# Molecular recognition of BgtE-20050 by a helical minibinder

The starting design was a 63-residue minibinder that laid two helices against BgtE-20050, a protein from the powdery mildew fungus Blumeria graminis.

Target sequence: MKFINVTLITTTISLFTSFVAAQNSEDFILFACIGVDFYKKSVQDSAAKSHRLGRETINGYPTFYNLRGLPGSRPHKLFPMIPNIHVYNGESDLRYFLIVDSEGDYQGMVYQTRSRYEPCTRVTHEFMR

Starting binder sequence: SIIEILKRIQKDLQRAQRELIRWLEKNYKKKGKEKEVRAAKKALKIVQKALKTVSDTVWELEA

Computed backbone of the complex, before any changes:
Amino acid sequence: MKFINVTLITTTISLFTSFVAAQNSEDFILFACIGVDFYKKSVQDSAAKSHRLGRETINGYPTFYNLRGLPGSRPHKLFPMIPNIHVYNGESDLRYFLIVDSEGDYQGMVYQTRSRYEPCTRVTHEFMR
Amino acid sequence: SIIEILKRIQKDLQRAQRELIRWLEKNYKKKGKEKEVRAAKKALKIVQKALKTVSDTVWELEA
Repeated sequence: MKFINVTLITTTISLFTSFVAAQNSEDFILFACIGVDFYKKSVQDSAAKSHRLGRETINGYPTFYNLRGLPGSRPHKLFPMIPNIHVYNGESDLRYFLIVDSEGDYQGMVYQTRSRYEPCTRVTHEFMR
Repeated sequence: SIIEILKRIQKDLQRAQRELIRWLEKNYKKKGKEKEVRAAKKALKIVQKALKTVSDTVWELEA
């Protein structure tokens, strides 16, 4: 049994994990949307579902969203976010939306007023817990 | 109108939320600021609850 080989594999995995974790910890923790918080895990999983659906939709979503100056790769889509629901699956009363680019990367959130979409606030540090 | 009053309140609360978040992001780890950070977190929770209530009320009144 060769303990040295196990140690080397573990060390390599730890370095990779630390690099990825450091990048993610500086990105964001949640989006604050007019008094409702959407946490990173729900955002990540929702972006993945929006991308996985491709051209398919649930109640018309994801839907194309064209606004100048959006970061990421065009075209962008909106995908609903429902308070206290991990990932949208056809619920009604849509007021909050995730912006997902053509590569499946989330680029921000908006909430809907009766007249327009307004941006949500990105929170990047762990003080919210 | 009451709707216009509530929309002004909503805007002020949104501004307060952004300012609290910004202050917290700069200060939450600073030594000697622990009491202020706790107070800011409490204020932020109150502001977020008020925002949800006012935002929902405006939405319903405009329906």

At one end of the interface, binder residues Ile21, Leu24, Glu25, Tyr28 and Lys41 gathered around Phe127, on a short helix of the target. In the middle, binder Gln10, Gln14, Leu51 and Ser55 surrounded the target's loop residue Ile34. At the other end, binder Asp56, Trp59 and Glu62 met the target loops bearing Arg95 and Arg114.

All structures here were predicted, and each verdict on binding was computed from them, not measured. Each round tested a mutation in the working design, the best sequence found up to that point.

## Round 1: Gln48→Asn

Gln48→Asn, in the binder's second helix, was predicted to be tolerated. Glutamine had hydrogen-bonded to target Asp37, whereas the shorter asparagine only grazed that residue and Gly35. The bond apparently contributed little, but with nothing gained, Gln48 stayed.

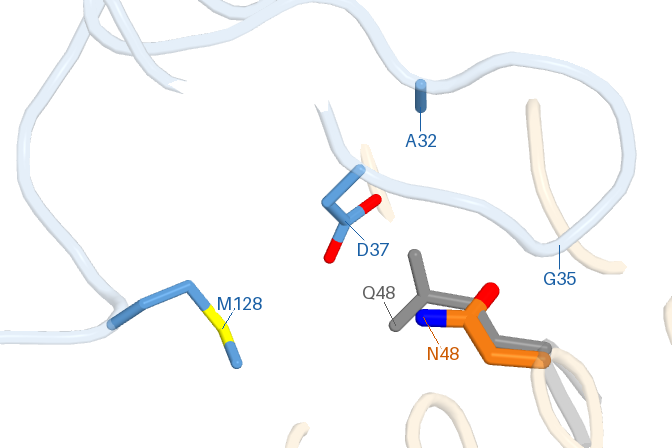
Gln48→Asn, with the old side chain in gray, the new one in orange and target residues, including Gly35 and Asp37, in blue. Only one of the repeated predictions is pictured each time, with dashes for its possible hydrogen bonds; the text counts only contacts that most of the models share.

## Round 2: Trp59→Ile

Predicted affinity decreased with Trp59→Ile, late in the second helix. Tryptophan had rested against target Arg95, Thr113 and Arg114, with a backbone hydrogen bond to Arg114. The variant could not be placed reliably and was dropped. A broad indole probably suited the flat, charged ends of the arginines better than a small branched group did.

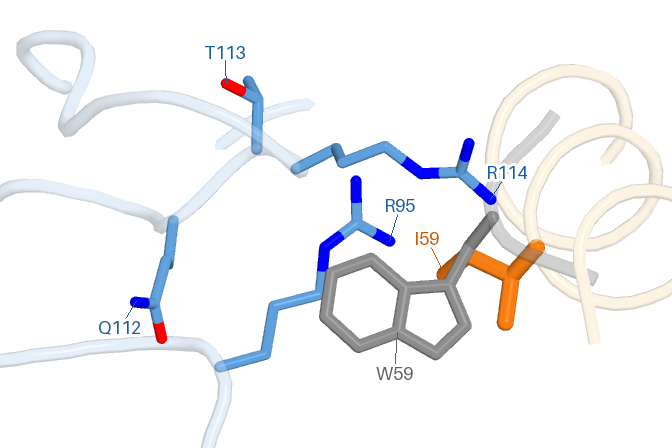
Trp59→Ile beside target Arg95, Gln112, Thr113 and Arg114.

## Round 3: Lys41→Arg

Lys41→Arg, in the second helix, left predicted affinity essentially unchanged. Both side chains lay against target Phe127 and hydrogen-bonded to its backbone, although arginine also brought its positive charge near target Arg129. Either long hydrogen-bond donor seemed adequate, and lysine was retained.

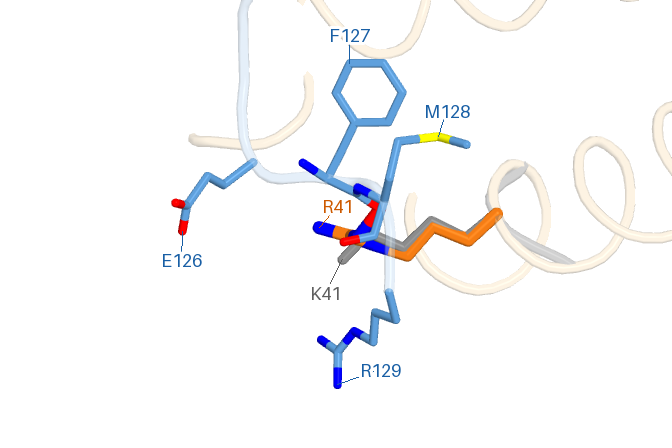
Lys41→Arg near target Phe127 and Arg129, with the old binder superimposed on the new pose.

## Round 4: Ile21→Gln

In the first helix, Ile21→Gln was predicted to be severely damaging. Isoleucine had touched target Val123 and Phe127, while the glutamine variant had no dependable binding mode and was discarded. A polar amide was probably ill suited to this hydrophobic patch, where it would shed water with little compensation.

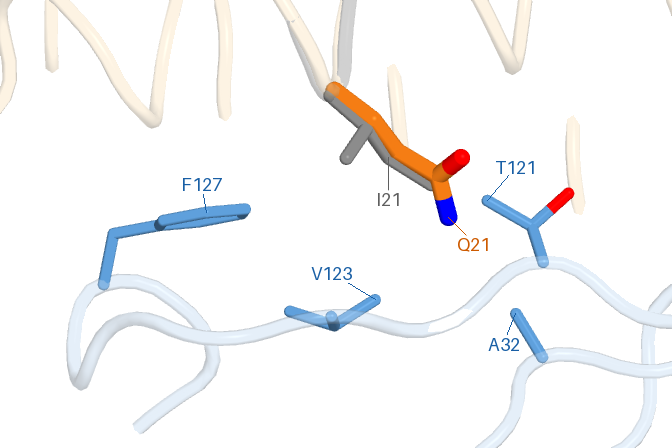
Ile21→Gln near target Val123 and Phe127, with the variant superimposed on the earlier pose.

## Round 5: Ile21→Phe

With Ile21→Phe, predicted affinity increased greatly. The ring kept the contacts with target Val123 and Phe127 and also reached Ala32 and Thr121, suggesting that it filled space isoleucine had left open. Nearby, binder Glu25 gained a hydrogen bond to target His125 while losing its bonds to Thr124 and its packing against Phe127. This variant became the working design.

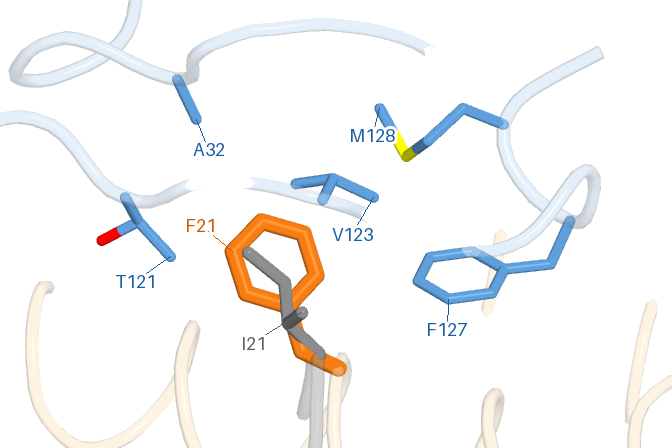
Ile21→Phe among target Ala32, Thr121, Val123 and Phe127.

## Round 6: Asp56→Glu

Asp56→Glu, in the second helix, was predicted to be damaging. Aspartate had formed a salt bridge with target Arg95, but glutamate made no persistent contact with the target. The charge was the same, so the longer, more flexible side chain probably positioned it less well. Asp56 remained.

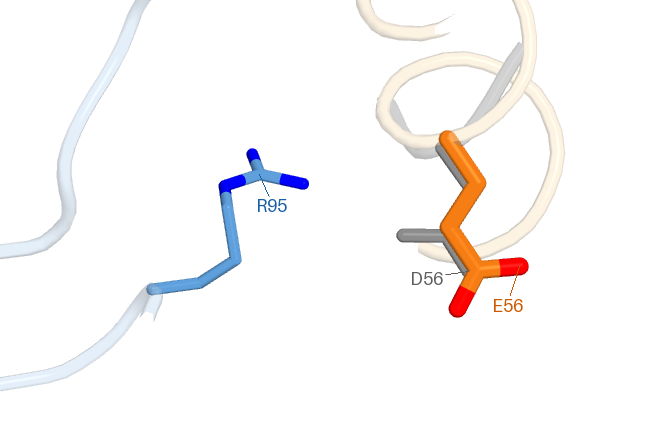
Asp56→Glu opposite target Arg95.

## Round 7: Tyr28→Ile

Tyr28→Ile, in the loop between the binder's helices, sharply decreased predicted affinity. Tyrosine had leaned on target His125 and Phe127, and without it the binder's placement became uncertain. Isoleucine may have lacked the reach and flat face needed to meet those rings. Tyrosine was kept.

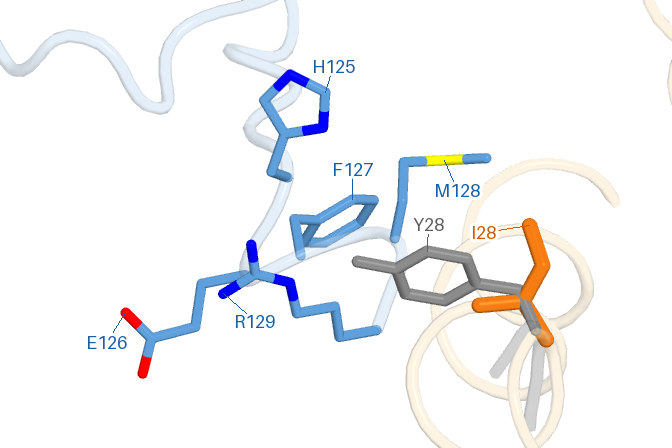
Tyr28→Ile beside the target segment from His125 to Arg129.

## Round 8: Trp59→Ile

Tried again, now alongside binder Phe21, Trp59→Ile was predicted to be strongly damaging. Tryptophan's contacts with target Arg95, Thr113 and Arg114 again gave way to a poorly defined complex. Better packing at the other end of the interface evidently did not make the indole dispensable, and it stayed.

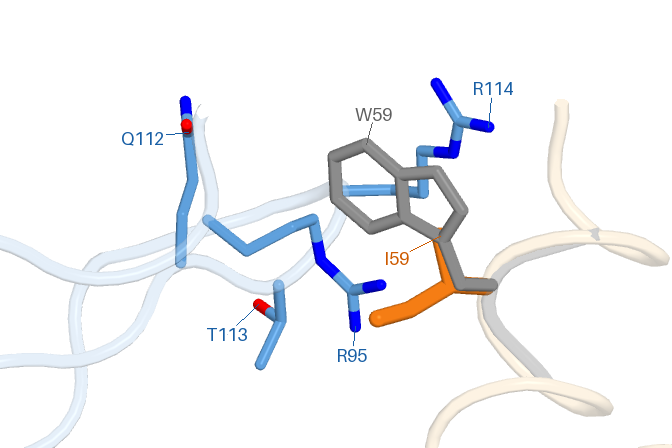
Trp59→Ile near target Arg95, Thr113 and Arg114, with the variant overlaid on the earlier pose.

## Round 9: Ser55→Gly

A large decrease in predicted affinity followed Ser55→Gly, in the second helix. In the working design, serine touched target Ile34; the glycine variant yielded no trustworthy arrangement and was rejected. Glycine removed the side chain and may also have loosened the helix.

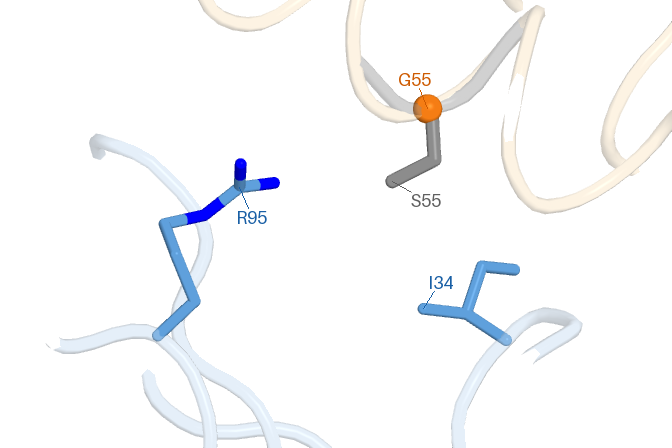
Ser55→Gly near target Ile34 and Arg95, with the variant overlaid on the earlier pose.

## Round 10: Gln10→Glu

Gln10→Glu, in the first helix, was predicted to be highly damaging. Both residues packed against target Ile34, so the contacts did not explain the loss. One possibility was the cost of partly burying a charge beside a hydrophobic side chain. The neutral glutamine was retained.

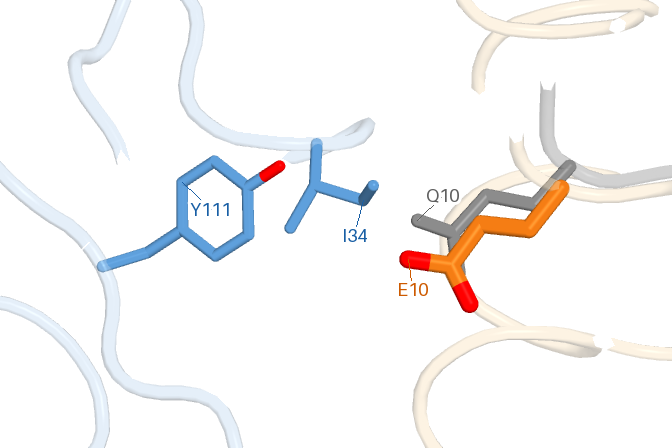
Gln10→Glu beside target Ile34 and Tyr111.

## Round 11: Ser55→Ile

Predicted affinity decreased steeply with Ser55→Ile. Serine had sat against target Ile34, but the more hydrophobic variant could not be positioned with confidence and was set aside. Isoleucine branches close to the backbone, which may have put its bulk where there was little room.

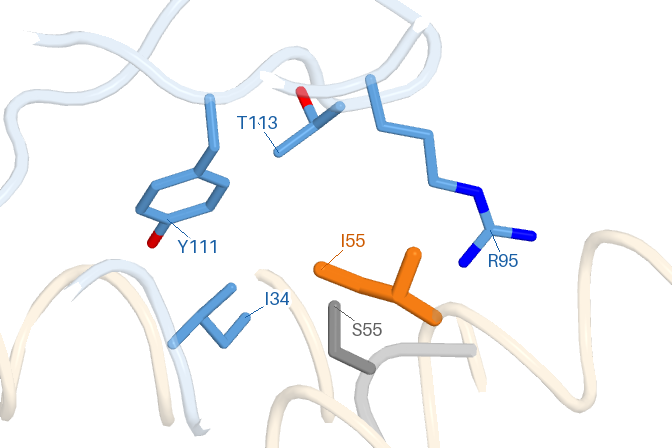
Ser55→Ile among target Ile34, Arg95, Tyr111 and Thr113.

## Round 12: Lys41→Arg

Lys41→Arg, repeated in the binder carrying Phe21, was predicted to be tolerated. Arginine preserved lysine's packing and hydrogen bonding at target Phe127 and added a bond to the backbone of Arg129. The addition brought no evident benefit, and the working design kept lysine.

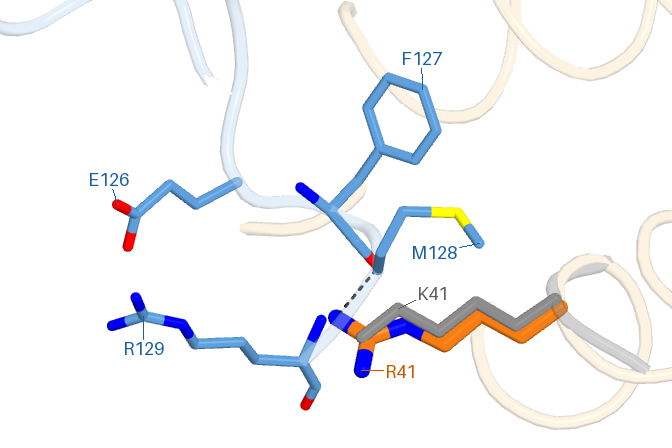
Lys41→Arg beside target Glu126, Phe127, Met128 and Arg129.

## Round 13: Phe21→Ala

Phe21→Ala was predicted to be very damaging. A methyl group could hardly span target Ala32, Thr121, Val123 and Phe127 as the ring had, and no convincing complex emerged. Together with the isoleucine and glutamine results, this suggested a need for both size and hydrophobicity. Phe21 stayed.

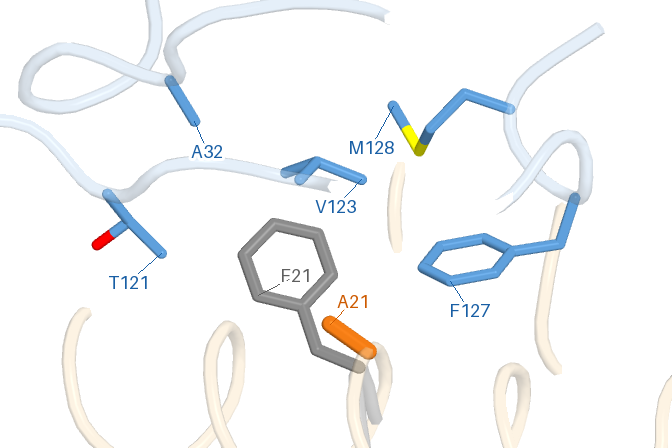
Phe21→Ala near target Ala32, Thr121, Val123 and Phe127, with the variant superimposed on the earlier pose.

## Round 14: Ser55→Tyr

Ser55→Tyr was predicted to be advantageous. Tyrosine maintained the contact with target Ile34, extended to Arg95 and Tyr111, and hydrogen-bonded to the backbone of Gln112. Unlike isoleucine, it carries its bulk farther from the helix, which probably let it reach this surface without crowding. Tyr55 joined Phe21 in the working design.

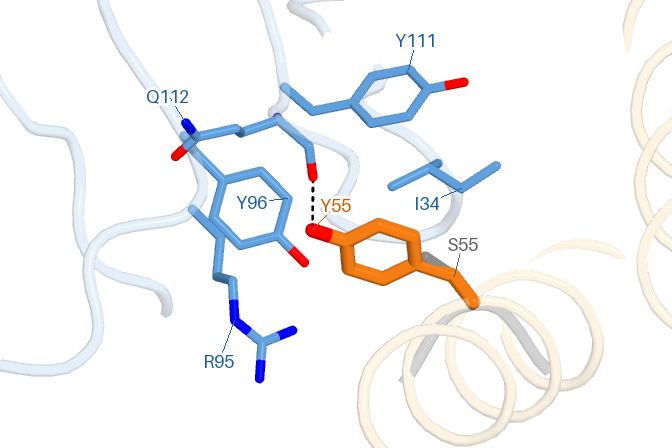
Ser55→Tyr among target Ile34, Arg95, Tyr111 and Gln112.

## Round 15: Tyr55→Phe

Removing the hydroxyl through Tyr55→Phe decreased predicted affinity. The ring still met target Ile34, Arg95 and Tyr111, but the hydrogen bond to the Gln112 backbone disappeared. This close comparison implied that the hydroxyl contributed beyond the ring's packing, and tyrosine was retained.

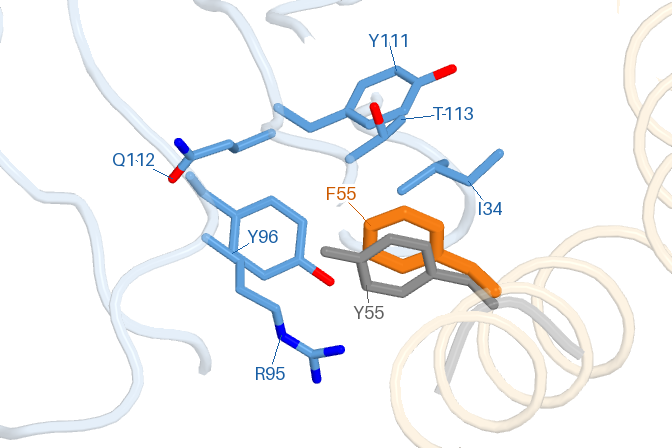
Tyr55→Phe beside target Ile34, Arg95, Tyr111 and Gln112.

## Round 16: Leu51→Arg

Leu51→Arg, in the second helix, brought a large decrease in predicted affinity. Arginine touched target Ile34 as leucine had, but binder Gln10 and Gln14 both lost contact with that residue, and Gln14 also lost its hydrogen bond to target Tyr111. The long, charged side chain seemed to disturb the fit of the neighboring helix. Leucine remained.

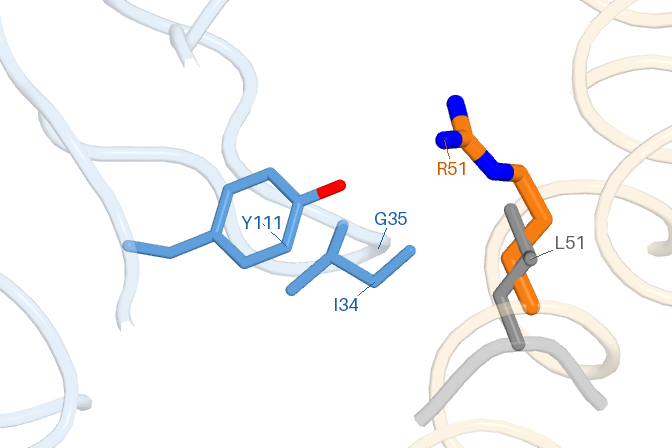
Leu51→Arg near target Ile34, Gly35 and Tyr111.

## Round 17: Asp56→Asn

Predicted affinity held about level with Asp56→Asn. A neutral hydrogen bond to target Arg95 replaced the salt bridge. Set beside the earlier glutamate result, this suggested that side-chain length mattered more here than charge. The working design kept aspartate.

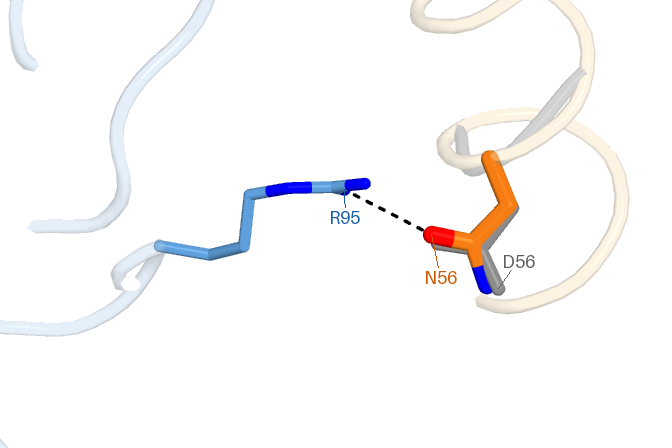
Asp56→Asn opposite target Arg95, with the old binder superimposed on the new pose.

## The final design and the target's preferences

The best design carried Ile21→Phe/Ser55→Tyr. Its interface was modelled with confidence, and its predicted affinity was far above that of the starting design.

Final binder sequence: SIIEILKRIQKDLQRAQRELFRWLEKNYKKKGKEKEVRAAKKALKIVQKALKTVYDTVWELEA

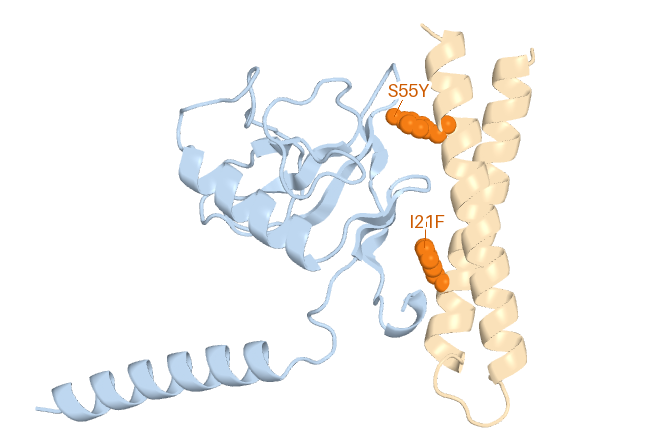
The final complex, with the target in pale blue, the binder in pale orange and the side chains from Ile21→Phe/Ser55→Tyr as orange spheres.

The predictions favored aromatic side chains at both ends of the interface. Around target Phe127, they preferred a large hydrophobic ring at binder position 21 and tyrosine at 28. Toward target Arg95, they preferred tryptophan at binder position 59 and tyrosine at 55, with its hydroxyl reaching the target backbone. Between these sites, target Ile34 was better served by uncharged partners, namely binder Gln10 and Leu51.

Some polar binder positions allowed more freedom: lysine or arginine at 41, glutamine or asparagine at 48, and a short partner for target Arg95, aspartate or asparagine, at 56. The changes to avoid, according to the predictions, were alanine or glutamine at 21, isoleucine at 28 or 59, glycine, isoleucine or loss of the tyrosine hydroxyl at 55, the longer glutamate at 56, and new charges beside target Ile34.